This site on an RNA helicase poses a problem of mixed chemistry. Its helices present greasy side chains with charged ones close by, so a small binder has to cover nonpolar surface while accommodating groups that need water or a polar partner. All structures and binding outcomes here are computational estimates, and none has been measured.

Target: MISSFDFMDPPSPQALISAMEQLYSLGALDEEGLPTKLGRKMAEFPLDPPLSKMLLASVDLGCSDEIMTIIAMIQTGNIFYRPREKQAQADQKRAKFFQPEGDHLTLLAVYEAWKAKNFSGPWCFENLVQSRSLRRAQDVRKQLLSIMD

Starting binder: SRLEELLRLARLLARQLGSDDPRARRSARRTLRRARERRDDELLYALVRAYMRSRDEREREDLKNAIGAAVGGGDPDSVRRVRRAIFRVFREP

Here is the predicted structure of the unmutated complex.
């Protein structure tokens, strides 16, 4: 039996200071520790602060579409299915999406290929990607788009 | 360092572009047009980095305008170049 408010444990003073230093370095807090205009906008997104700042910059600079997809895929976690009896096949399927410029571009390539197949569940099965994970990423992307309105 | 020199240039170009002095604005536009024509991704990175790290609203607006001048229109290639610069800033604290 849980006999305390363990799910409400306060952060250590060191963790709080580190979080505030991160927010200040990102421009989310002013020198008095109060939220800036940027910080208030960042707080509207259910994203880690660096990701929310990247998304907001991409909106201002007119390149948010792909960044929104990449962030949604990052938030979902591992999308690749690598069953014990199909490891070589899974590695082969994953290799065809490989982007040498970085893992986030690999994630974008997977999402765009799935989108080109009209978000097909059978496509996910064929390519050994987790359909549930991709649909979660799609939902996250829709949520981000709604907040940006 | 070279990055520090590029960051100083980026801020100067933005300040000139936002200046009330038309000679300063013309000089900045000329430099940014040359960067666009040469596809100078290092200057673009410096502009985007300075924009994302600036706390000054006027400086941010000037840098945004300088970024637009340095890449040109909204064609897919220009969009990809800016996206790449943003990710570079995100990955390189």
């Amino acid at each position: 039996m849980i006999s305390s408010f363990d799910f409400m444990d306060p952060p250590s003073p060191q963790a709080l200071i580190s979080a505030m230093e991160q927010l200040y370095s990102l421009g989310a807090l002013d020198e008095e520790g109060l939220p800036t205009k940027l910080g208030r906008k960042m707080a509207e997104f259910p994203l880690d602060p660096p990701l929310s700042k990247m998304l907001l910059a991409s909106v201002d600079l007119g390149c948010s579409d792909e960044i929104m997809t990449i962030i949604a895929m990052i938030q979902t976690g591992n999308i690749f299915y690598r069953p014990r009896e199909k490891q070589a096949q899974a590695d082969q399927k994953r290799a065809k999406f490989f982007q040498p410029e970085g893992d986030h571009l690999t994630l974008l390539a997977v999402y765009e290929a799935w989108k080109a197949k009209n978000f097909s569940g059978p496509w996910c099965f064929e390519n050994l990607v987790q359909s549930r994970s991709l649909r979660r990423a799609q939902d996250v992307r829709k949520q981000l788009l709604s907040i940006m309105d | 360092s070279r990055l520090e020199e590029l960051l100083r240039l980026a801020r100067l170009l933005a300040r000139q572009l936002g200046s009330d002095d038309p000679r300063a604005r013309r000089s900045a536009r000329r430099t940014l047009r040359r960067a666009r024509e040469r596809r100078d991704d290092e200057l673009l990175y410096a502009l985007v980095r300075a924009y994302m790290r600036s706390r000054d609203e006027r400086e941010r607006e000037d840098l945004k305008n300088a970024i637009g001048a340095a890449v040109g229109g909204g064609d897919p290639d220009s969009v990809r170049r800016v996206r790449r610069a943003i990710f570079r800033v995100f990955r390189e604290p």

Each round makes substitutions in the binder and compares the result with the running best, which begins as this starting design.

## Round 1: F90->L

F90, in the binder's fifth helix, rests against target P50, L51 and M54. Can leucine do the same job?

Prediction: Computed binding goes down sharply, and the substitution is dropped. No reliable pose emerges, so the new contacts are unknown. Leucine is also nonpolar, but probably too small to cover this patch as a ring does.

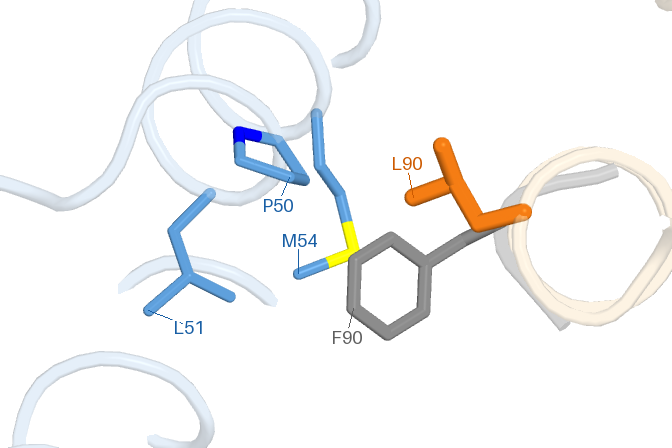
F90->L beside target P50, L51 and M54, with the old side chain gray, the new one orange and target residues blue. Only one of the repeated predictions is pictured each time, with dashes for its possible hydrogen bonds; only those that persist from model to model count as bonds in the text.

## Round 2: R60->H

Binder R60, in helix 4, forms a salt bridge with target D60. What happens with histidine there?

Prediction: The design comes out ahead and becomes the running best. H60 only grazes the aspartate, but binder K64 now forms a salt bridge with it, and binder Y51 also packs against it. The shorter side chain may make room for a better-placed partner.

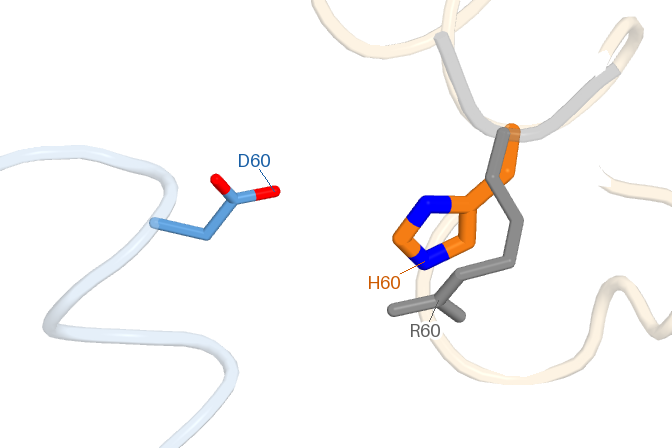
R60->H beside target D60.

## Round 3: F87->M

In the running best, binder F87 in helix 5 touches target H104. How does a flexible methionine compare with the ring?

Prediction: This is expected to be a stronger binder, and it is carried forward. M87 reaches target M54, I67 and I70 as well as H104, which binder F90 now also touches. A bendable nonpolar chain likely follows this surface more easily.

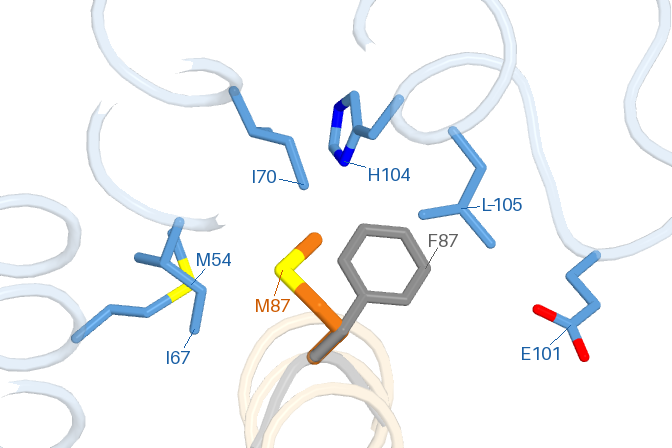
F87->M with target M54, I67, I70, E101, H104 and L105.

## Round 4: M52->K

Binder M52, in helix 3, lies against target A57 and shares a backbone hydrogen bond with target K53. Does lysine suit this spot?

Prediction: It falls far behind and is discarded. The hydrogen bond survives, but the A57 contact goes, and binder F90 leaves target P50 and L51. A charged tip is probably a poor substitute for nonpolar packing, especially near another lysine.

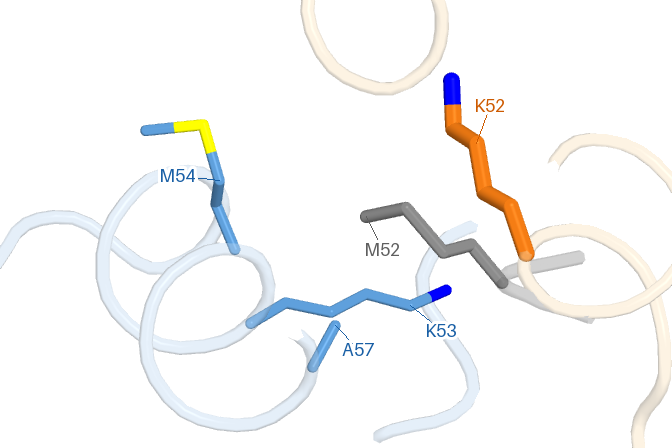
M52->K with target K53, M54 and A57.

## Round 5: R55->Q and F90->W

The binder's loop residue R55 packs against target Y24 and hydrogen-bonds to the backbone of Y24 and L29. Binder F90 covers target P50, L51, M54 and H104. What do glutamine and tryptophan do together?

Prediction: Computed binding goes up, and both join the running best. Q55 merely brushes target Y24 and G27, while W90 keeps the old ring's partners and adds target I74. Binder M87 trades target M54 and I67 for L105. The broader ring plausibly helps, though neither substitution can be credited separately.

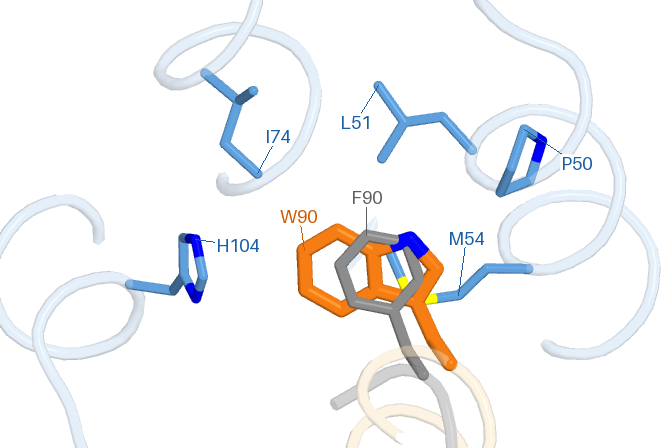
F90->W with target P50, L51, M54, I74 and H104.

## Round 6: V82->F

Binder V82, in helix 5, sits against target L61 and C63. How does phenylalanine fare here?

Prediction: A much weaker binder is expected, so valine stays. The model finds no trustworthy pose. The ring may simply be too bulky for the space that valine fills.

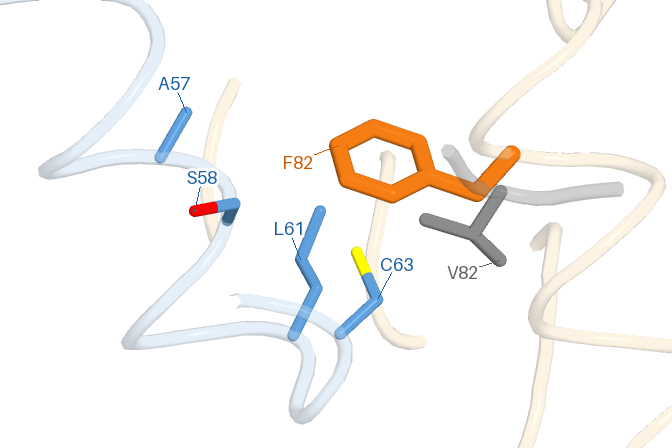
V82->F with target A57, S58, L61 and C63.

## Round 7: M52->R and Q55->T

Binder M52 touches target K53 and A57, while Q55 skims target Y24 and G27. What follows from arginine and threonine?

Prediction: The pair comes out well behind and is not kept. T55 packs against G27, but R52 loses A57, the pose shifts, and binder R83 loses its salt bridge to target E66. The echo of round 4 points to positive charge at position 52, although threonine may contribute.

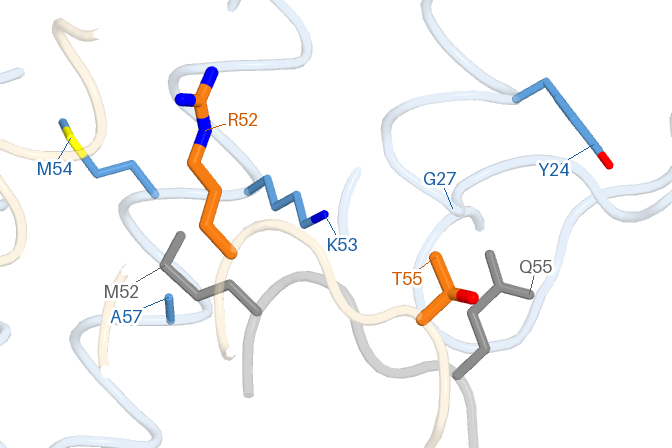
M52->R and Q55->T with target Y24, G27, K53, M54 and A57.

## Round 8: R91->P

R91, at the end of binder helix 5, has no consistent target contact in the running best. Does proline make a difference?

Prediction: Computed binding goes down, and arginine remains. P91 has no stable partner either. Binder M87 swaps target L105 for M54, and binder R83 loses its salt bridge to target E101. Proline lacks a backbone NH and may distort the helix next to W90.

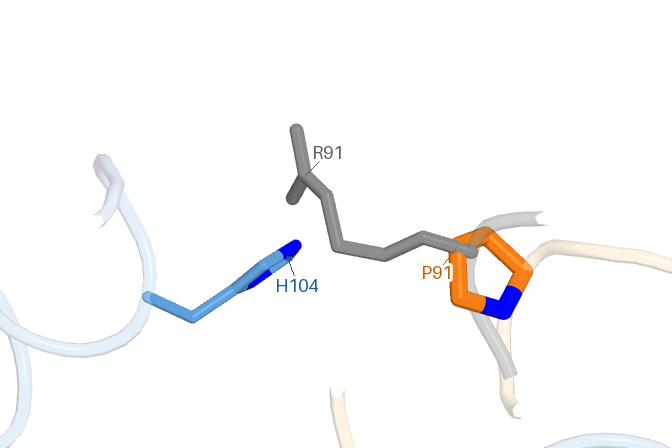
R91->P near target H104.

## Round 9: R84->E

Binder R84, in helix 5, packs against target E101 and forms a salt bridge with it. What does reversing the charge do?

Prediction: The design trails the running best and is set aside. E84 hydrogen-bonds to target H104 and touches H104 and L105, but binder R83 and R84 both lose their bridges to E101. The new contacts apparently cannot offset placing one acid near another.

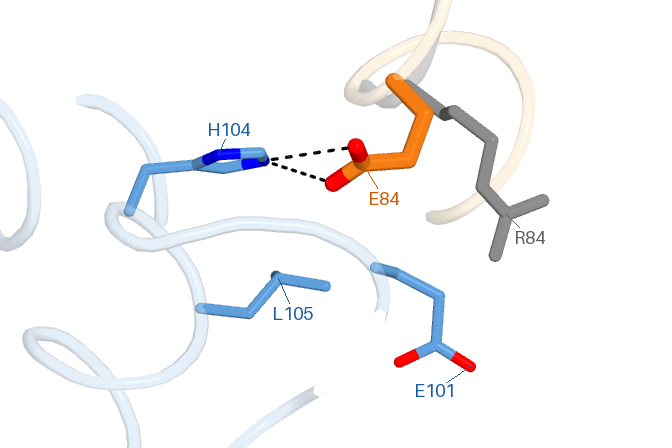
R84->E with target E101, H104 and L105.

## Round 10: Y51->G and M52->L

In helix 3, binder Y51 hydrogen-bonds to target D60 and packs against D60 and L61, while M52 meets target K53 and A57. How do glycine and leucine compare?

Prediction: Computed binding drops steeply, and neither is retained. The binder adopts a different pose in which neither position holds a steady contact. Glycine removes the tyrosine's ring and hydroxyl and may loosen the helix, but leucine's share of the effect is unknown.

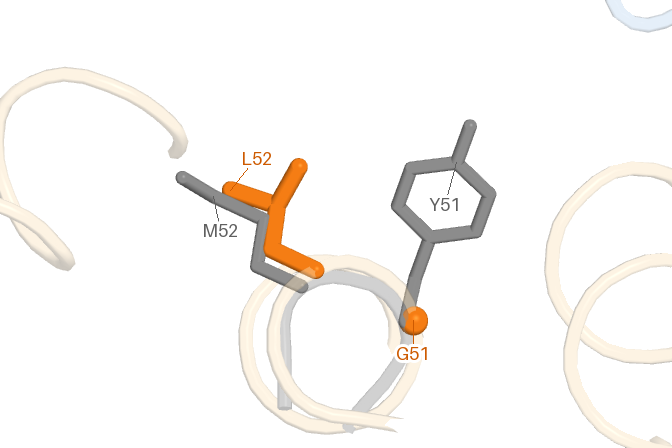
Y51->G and M52->L, with no target residue near enough to be drawn.

## Round 11: M52->F and I67->N

Binder M52 contacts target K53 and A57, and binder I67, in helix 4, leans on target L61. What if the first becomes aromatic and the second polar?

Prediction: This is expected to bind far more weakly, so the running best stands. The pose shifts, and F52 keeps the K53 hydrogen bond but packs on target M54 instead of A57. N67 still touches L61, though its amide is probably a poor match for leucine.

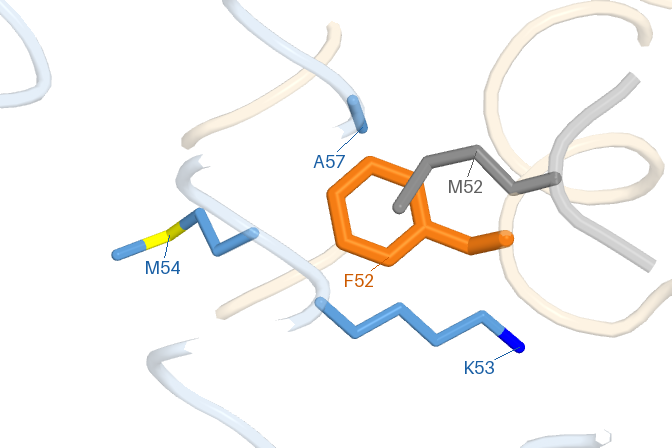
M52->F with target K53, M54 and A57.

## Round 12: R83->A

Binder R83, in helix 5, packs against target C63 and I67 and forms salt bridges with target E66 and E101. Is alanine enough?

Prediction: It comes out behind, and arginine is kept. A83 preserves the packing but cannot form either bridge, and binder K64 lets go of target D60. Binder R80 gains a bridge to target E112, which seems too little compensation.

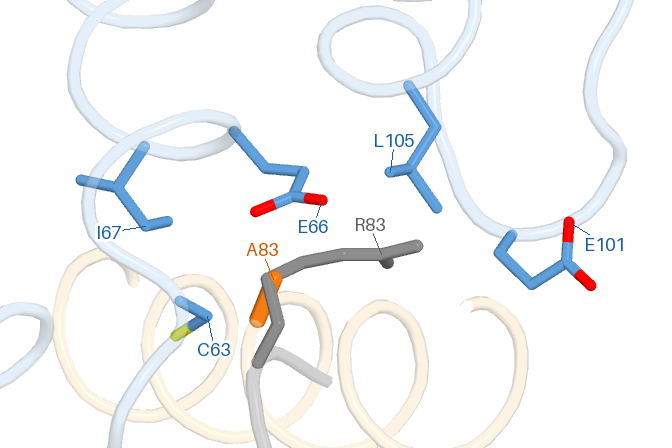
R83->A with target C63, E66, I67, E101 and L105.

## Round 13: M52->F

Binder M52 still holds its contacts with target K53 and A57. What does phenylalanine do on its own?

Prediction: Computed binding goes down, so methionine stays. F52 keeps the hydrogen bond and packs against target K53, M54 and A57, yet binder I86 loses target I67 and binder R83 loses its E101 bridge. The rigid ring may nudge helix 5 out of place. The larger loss in round 11 suggests that I67->N did additional harm.

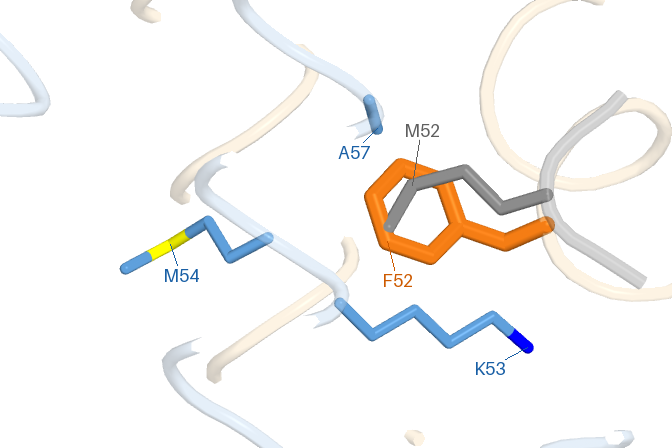
M52->F with target K53, M54 and A57.

## Round 14: K64->A

Binder K64, in helix 4, packs against target D60 and pairs with its charge. What happens when it is trimmed to alanine?

Prediction: The design lands far behind and is dropped. The binder docks differently, with A64 only grazing target P13 and L16. The salt bridge to D60 likely helps set the binder's orientation.

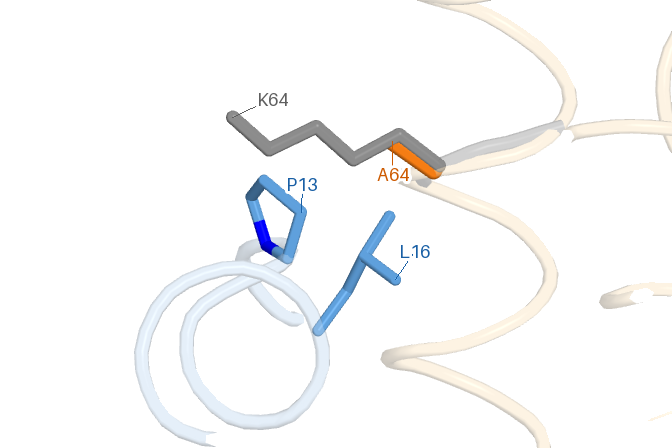
K64->A with target P13 and L16.

## Round 15: I86->V

Binder I86, in helix 5, touches target M54, A57, S58, L61 and I67. Does one carbon fewer matter?

Prediction: Computed binding is essentially unchanged, and the running best keeps isoleucine. V86 holds only target M54 and I67. Meanwhile binder M87 reaches target I67 and binder K64 hydrogen-bonds to the backbone of target D60, which may balance the loss.

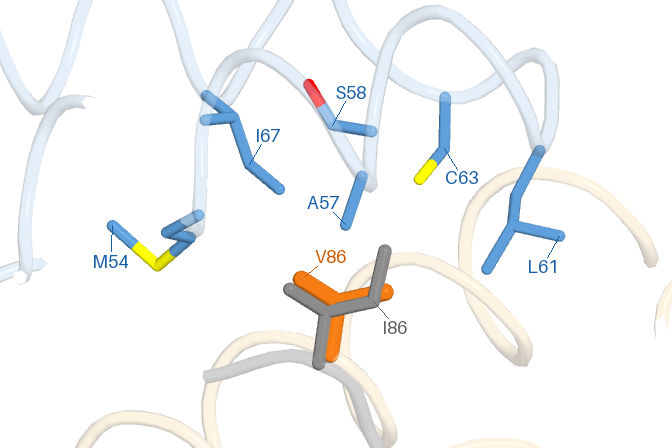
I86->V with target M54, A57, S58, L61, C63 and I67.

## The resulting design

The overall best is the design from round 5, carrying R60->H, F87->M, R55->Q and F90->W. It comes out far ahead of the start in the prediction, with a confidently modelled interface.

Final binder: SRLEELLRLARLLARQLGSDDPRARRSARRTLRRARERRDDELLYALVRAYMRSQDEREHEDLKNAIGAAVGGGDPDSVRRVRRAIMRVWREP

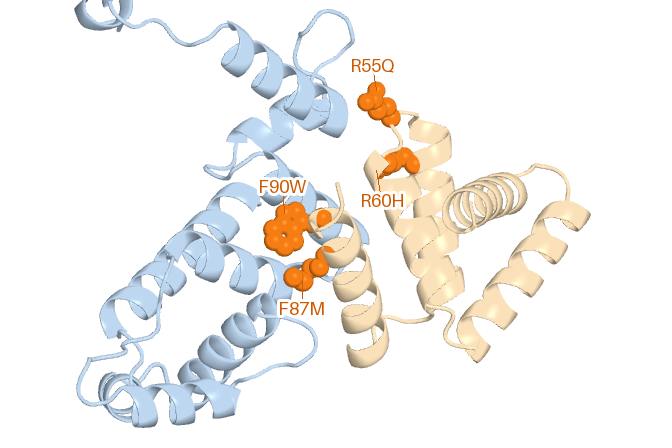
The whole final complex, with the target pale blue, the binder pale orange and side chains that differ from the start as orange spheres.

## What this target wants

The predictions favor a nonpolar face on binder helix 5, sized position by position. That means a large aromatic at 90 over target P50, L51 and M54, flexible methionine at 87, isoleucine or valine at 86, and compact valine at 82. Binder Y51 and I67 help cover target L61, and methionine at 52 fares better than any replacement tried.

Around this core, the predictions favor positive charges facing the target's acids: binder K64 for D60, R83 for E66 and E101, and R84 for E101. Placement matters, since histidine is preferred to arginine at binder position 60.

They argue against shrinking position 90, enlarging 82, putting a positive charge or a ring at 52, removing or reversing the charges at 64, 83 and 84, and introducing proline at 91.